Residue replacements in an antibody Fv modelled against a PTS EIIB protein

The starting design was an antibody Fv set against a largely helical face of a PTS EIIB type-2 domain-containing protein from Eubacteriales.

Target: MYKIMTICVNGVGTSIMAKKLVSNSISELGYNIKDIEIDETSFSKVETVSCDLLITTAGLGERIPDSVRSHIDVVTVVNMISGKEKMKEALKPYLEKAANDGLISKK

Starting design: VH: EVQLVQSGAEVKKPGESLKISCRGSGYFIFVDYLGWVRQMPGKGLEWMGIILLVDSFIRYSPSFQGQVTISADKSINTAYLQWSSLKASDTAMYYCARWRFRIPRSKRTHDYWGQGTLVTVSS VL: DIQMTQSPSSLSASVGDRVTITCRASQSVGHFLNWYQQKPGKTPKLLIYAASNLQSGVPSRFSGSGSGTDFTLTISSLQPEDFATYYCQQYPSIRTRSFGQGTKVEIK

Folding the sequences together gives this model.
Amino acid sequence: MYKIMTICVNGVGTSIMAKKLVSNSISELGYNIKDIEIDETSFSKVETVSCDLLITTAGLGERIPDSVRSHIDVVTVVNMISGKEKMKEALKPYLEKAANDGLISKK
Amino acid sequence: EVQLVQSGAEVKKPGESLKISCRGSGYFIFVDYLGWVRQMPGKGLEWMGIILLVDSFIRYSPSFQGQVTISADKSINTAYLQWSSLKASDTAMYYCARWRFRIPRSKRTHDYWGQGTLVTVSS
Amino acid sequence: DIQMTQSPSSLSASVGDRVTITCRASQSVGHFLNWYQQKPGKTPKLLIYAASNLQSGVPSRFSGSGSGTDFTLTISSLQPEDFATYYCQQYPSIRTRSFGQGTKVEIK
């Protein structure tokens, strides 16, 4: 499973909306979402995160520790819960990279 | 297929400026960390710095901070290494390399190097 | 800044010998250490990543071990094509990616 983690500023409602936005964006880009696990985490836990791709806001992205960036791809977006076309644009090159590496498949 | 193609060899005089390039093909290099490595004649490998082109995230080795400029143009999948004023001690082979070390499913870990750009600085 | 010290700086060995090269970090780098091989006039080639993982296409006679500050590259049975310089590289953080000074392996 290709593992994506999101960091949102706020609670359970935004986590659910962020997961749906990411899942829909991936599906519309033509990738098999069954190859992908999408979960959430908080910024306070970022140093212990285990995933392939971390999605967060631009402001938080600059604060991600270099030790995390050494081993985890970090992508930033303006809005975690809406703006599907901007989310697709941000995710597209990372999904192409993952597909090139054989981690996910296109459908 | 991933390839990193560097600009050609350069012969320069001290005090001249120089910008060398590393262009990726076969995938988008702007979402991978692209690094620069110097190798002076007969010497070992020296890490100079890296760039993640997609968000202009740049980190320099302490030894090279302020000595060179790393930059990129993601529209053409190209990273650059630049000097404002070359010194004879800048004579070296310069490599670009892509570091992708994905430990969980690392069967696809790729460590691609450009062919190198020889820079000669002499009067 | 993390300093990487390789030992020995050079060695000579016969075909079939077991060769061991060590790399010591000035502070812990966890498992984030690579080994590279460079033959004269050639670009460096990744052998081992994350201390102990063999890169695809690298012969099984190469192995890596260690964590924290002390790391070892082992060639179990030296072959003529293994004449090269070997470098360790640490990478626990993007800012601390540095190489050891190299170990030159010469065939007797």

All structures and effects on binding were computed rather than measured. Antibody residues are marked VH or VL and numbered sequentially along each chain.

CDR-H1 lay along the target helix bearing P93, Y94, E96 and K97. Arginines in CDR-H3 paired with target D52 and D101, while CDR-H2 and CDR-L3 covered target D66, R69, S70 and H71. Each round was built on, and compared with, the best design so far, called the parent sequence.

Round 1. VH F57E with VL Y91Q gave a much lower predicted affinity, and the parent sequence was kept. VH F57 had rested against target R69, and VL Y91 against target H71. Although glutamate could in principle pair with that arginine, the variant could not be placed reliably. One or both aromatic contacts may have been needed.

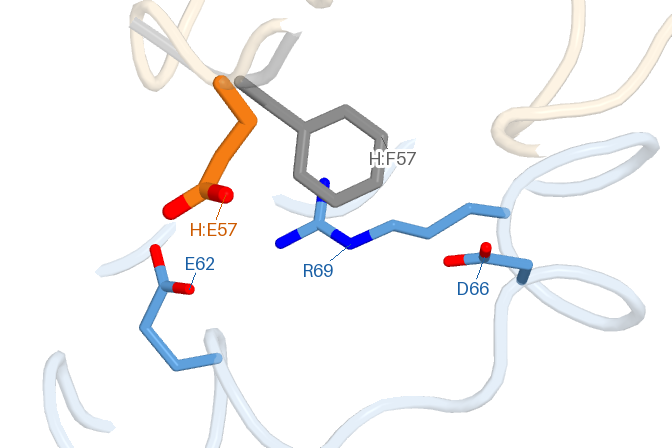
VH F57E, laid onto the earlier pose near target E62, D66 and R69, with the old side chain gray, the new one orange and target residues blue. Throughout, dashed lines are the polar contacts of just the one model drawn; the description keeps to bonds found in a majority of the models.

Round 2. VH V31A and VH I103R raised predicted affinity, and both were carried forward. VH I103 had made no stable contact, whereas the arginine formed salt bridges with target D52 and D73, despite lying near target K97. It took over the D52 pairing from VH R102. The smaller VH A31 still touched target P93 and Y94, and its backbone hydrogen-bonded to target K97. In addition, VH F101 met target H71, and VH R100 gained a hydrogen bond to target N100. Better charge pairing and a closer CDR-H1 fit were both plausible causes.

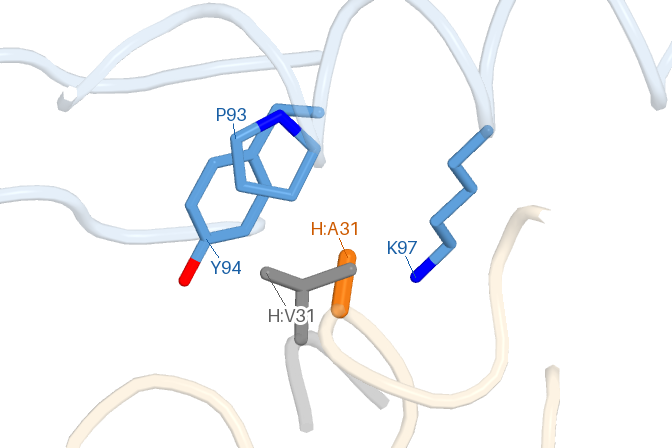
VH V31A beside target P93, Y94 and K97.

Round 3. The variant with VH F101R and VL R95E was expected to be a much weaker binder and was dropped. VH R101 gained a salt bridge to target D73, but gave up the ring's contact with target H71 and approached the positive target K97. VL E95 turned a salt bridge with target D66 into a meeting of two acids. Repulsion at either site may have outweighed the new pair, particularly as VH R103 lost its own bridge to target D73.

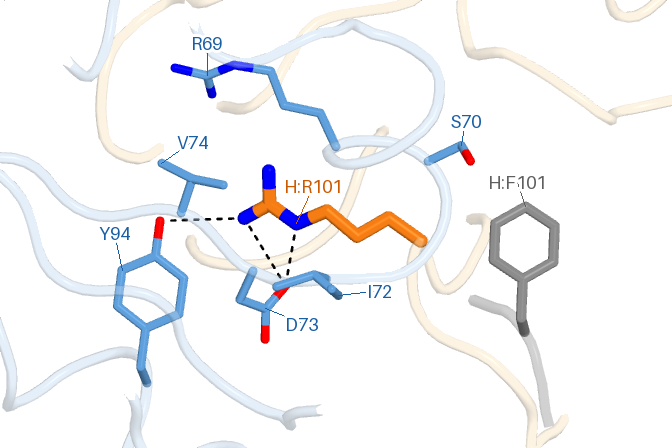
VH F101R among target R69, S70, I72, D73, V74 and Y94, with the old binder laid onto the new pose.

Round 4. Predicted affinity was lower with VL S93P and VL R97Y, so neither was retained. The serine's contact with target D66 became marginal with proline, and the tyrosine lost the arginine's faint contact with target S70. VH F57 and VL I94 both left target R69, while the like-charged VL R95 approached it, suggesting an unfavorable rearrangement around CDR-L3.

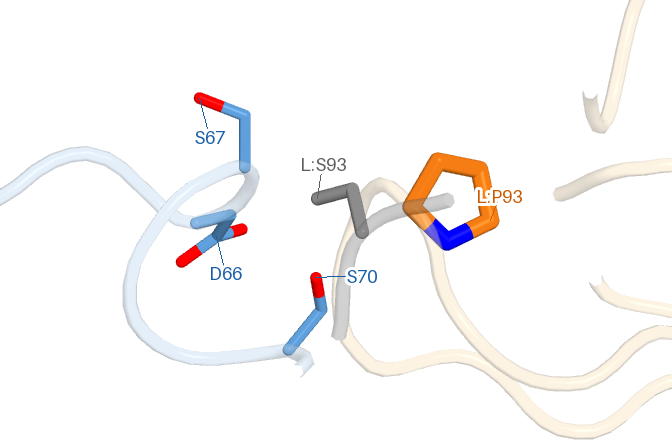
VL S93P near target D66, S67 and S70.

Round 5. VH A31G and VH R103S sharply reduced predicted affinity and were discarded. They removed the methyl group beside target P93 and Y94 and the charge paired with target D52 and D73. No dependable pose remained, consistent with a need for at least one of these features.

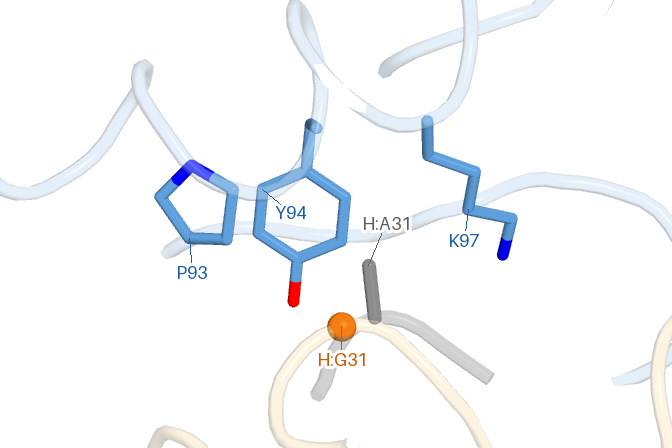
VH A31G beside target P93, Y94 and K97.

Round 6. With VH F28N and VH K107V, the Fv was expected to bind far more weakly, and the parent sequence stood. VH F28 had leaned on target E96, and VH K107 had shared a backbone hydrogen bond with target D101. The variant's position was uncertain, but loss of the ring or distortion of CDR-H3 by the branched valine could have contributed.

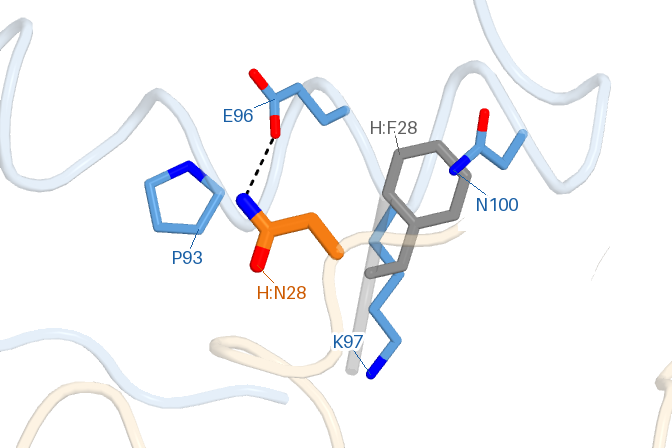
VH F28N near target P93, E96, K97 and N100.

Round 7. VH F28V with VH R105L also gave a much lower predicted affinity and was set aside. The valine only grazed target E96. The leucine could keep neither the arginine's salt bridge to target D52 nor its hydrogen bond to the backbone of target M1. The Fv shifted, and although VH R102 regained target D52, VH F101 lost target H71 and VH R103 lost its bridge to target D73. Both replacements of VH F28 thus fared poorly, though neither was tested alone.

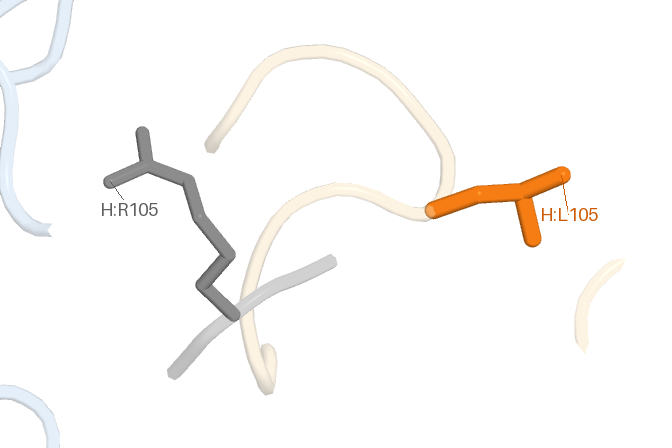
VH R105L, with the old binder laid onto the new pose and no target residue close enough to draw.

Round 8. Combining VH R100N with VL R95E made predicted affinity fall steeply, leaving the parent sequence unchanged. VH R100 had formed a salt bridge with target D101 and a hydrogen bond with target N100, while VL R95 had paired with target D66. The complex could no longer be modelled with confidence, probably because acids at separate parts of the site had lost these partners.

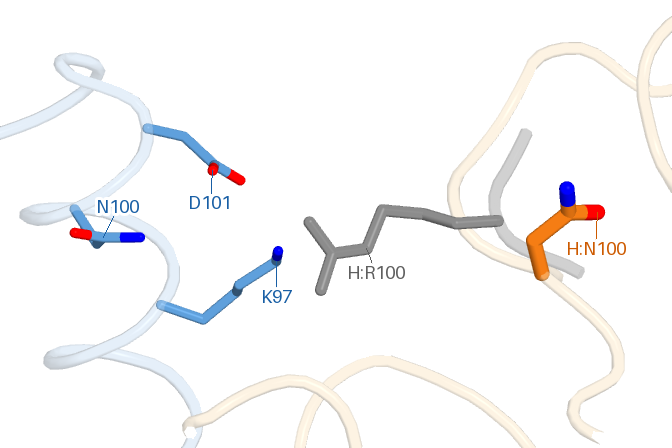
VH R100N beside target K97, N100 and D101.

Round 9. VH L34R and VL S93G produced what was expected to be a stronger binder, which became the parent sequence. Neither side chain at VH 34 engaged the target, and the glycine exchanged contact with target D66 for a light brush against target S70. Elsewhere, VH I29 reached target E96 and VH V54 reached target P93. Contacts at the replaced positions did not explain the gain, which may have come from loop positioning.

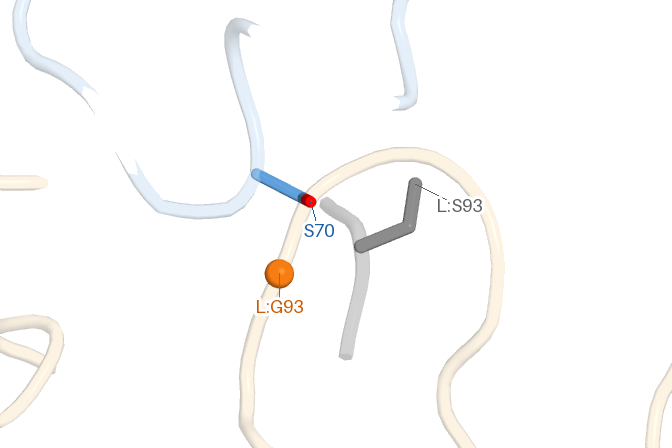
VL S93G near target S70, with the old binder laid onto the new pose.

Round 10. Predicted affinity was far lower after VH R59H and VH R100P, and both were rejected. The arginines had formed salt bridges with target D66 and D101, respectively, and neither new residue maintained any contact. The missing charge pairs were a likely cause, and proline may also have bent CDR-H3.

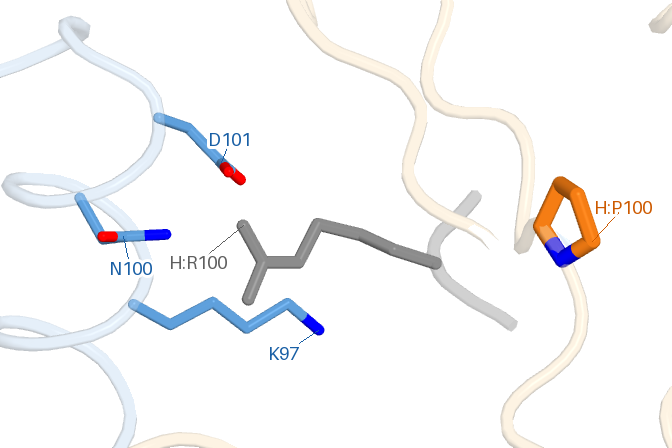
VH R100P beside target K97, N100 and D101.

Round 11. VH Y33L with VH H110F was expected to bind much more weakly and was not kept. The original residues had only skimmed target R69 and D101, respectively, yet the variant had no reliable placement. Such slight contacts did not account for the loss, and a role in supporting the loops was possible.

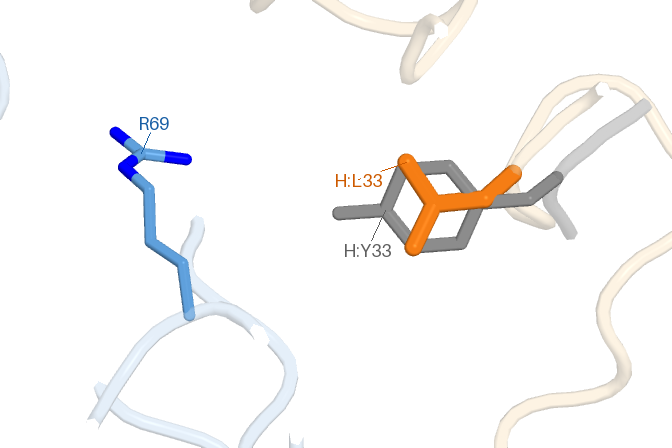
VH Y33L near target R69.

Round 12. VH D32G and VH R59W greatly lowered predicted affinity and were abandoned. They removed the charges that had paired with target K97 and D66, and no well-defined complex emerged. As in round 10, loss of VH R59 accompanied a large decline, but again another salt bridge was removed with it.

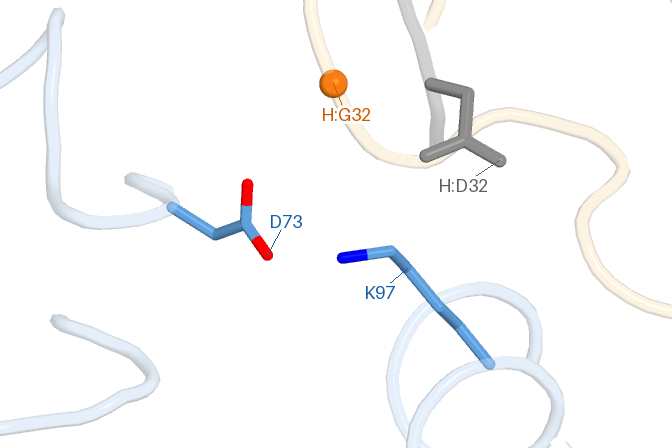
VH D32G near target D73 and K97.

Round 13. The Fv carrying VH D32E and VH F57L was expected to be a weaker binder, so the parent sequence remained. The leucine preserved contact with target R69, but the glutamate lost the salt bridge to target K97. This suggested that the length of the acid mattered as well as its charge, although loss of the aromatic ring may have contributed.

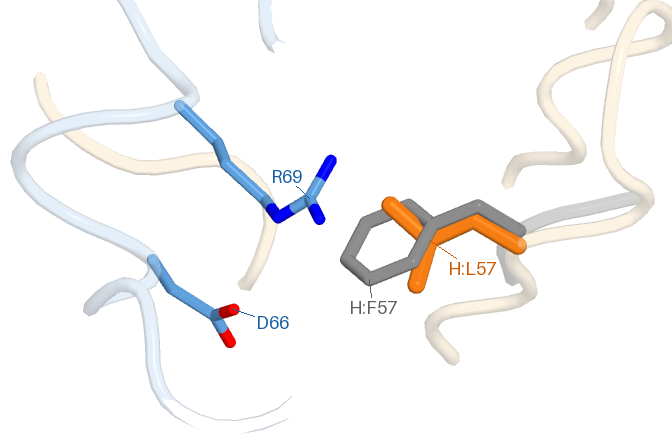
VH F57L beside target D66 and R69.

Round 14. Predicted affinity was higher with VH K107R and VL G93D, and both were adopted. In the parent sequence, VH K107 had only marginal contact with target D101. The arginine made a backbone-to-backbone hydrogen bond there and lay against target G102. VL D93 had no persistent contact, so better seating of CDR-H3 was the more visible explanation, though the two replacements were not separated.

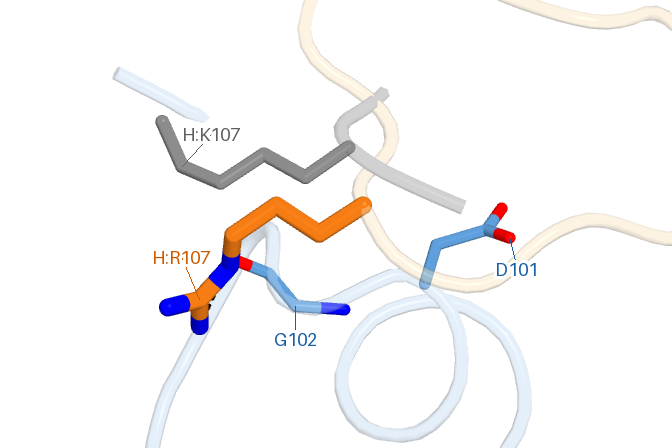
VH K107R beside target D101 and G102.

Round 15. VH F101D and VH R103A led to a much lower predicted affinity and were not carried forward. The aspartate touched target S70 instead of H71, and the alanine lost the salt bridge to target D52. VH R107 also lost its backbone hydrogen bond, and VL D93 came near the like-charged target D66. A loosened CDR-H3 probably underlay the decline.

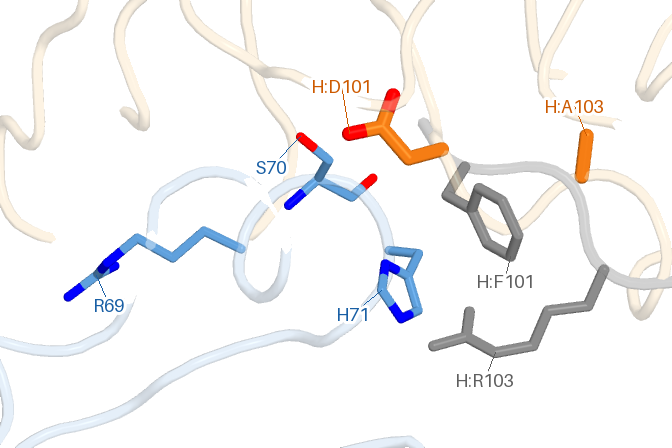
VH R103A and VH F101D with target R69, S70 and H71, the old binder laid onto the new pose.

The best design came from round 14 and was expected to be a much stronger binder than the start, with a confidently predicted interface. Its net replacements were VH V31A, L34R, I103R and K107R, together with VL S93D.

Final design: VH: EVQLVQSGAEVKKPGESLKISCRGSGYFIFADYRGWVRQMPGKGLEWMGIILLVDSFIRYSPSFQGQVTISADKSINTAYLQWSSLKASDTAMYYCARWRFRRPRSRRTHDYWGQGTLVTVSS VL: DIQMTQSPSSLSASVGDRVTITCRASQSVGHFLNWYQQKPGKTPKLLIYAASNLQSGVPSRFSGSGSGTDFTLTISSLQPEDFATYYCQQYPDIRTRSFGQGTKVEIK

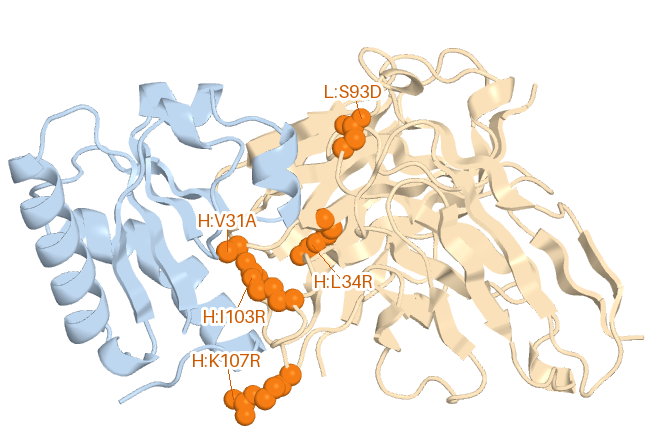
The final complex, with the target pale blue, the binder pale orange and side chains that differ from the start as orange spheres.

Because replacements came in pairs, preferences at single positions remained inferences. The predictions favored arginines facing the target's acids: VH R103 and R105 at target D52, VH R100 at target D101, and VH R59 at target D66. They also favored a short acid, VH D32, at target K97, and VH R107 alongside target D101 and G102. Nonpolar contacts completed the interface, with the small VH A31 and V54 on target P93 and Y94, VH I29 by target E96, aromatic VH F57 and F101 on target R69 and H71, and VL I94 across target D66, R69 and S70. The predictions disfavored variants that removed those salt bridges, placed an acid at VL 95 near target D66, introduced proline at VH 100 or VL 93, or gave up the aromatic side chains at VH 28, 33, 57 and 101 or VL 91.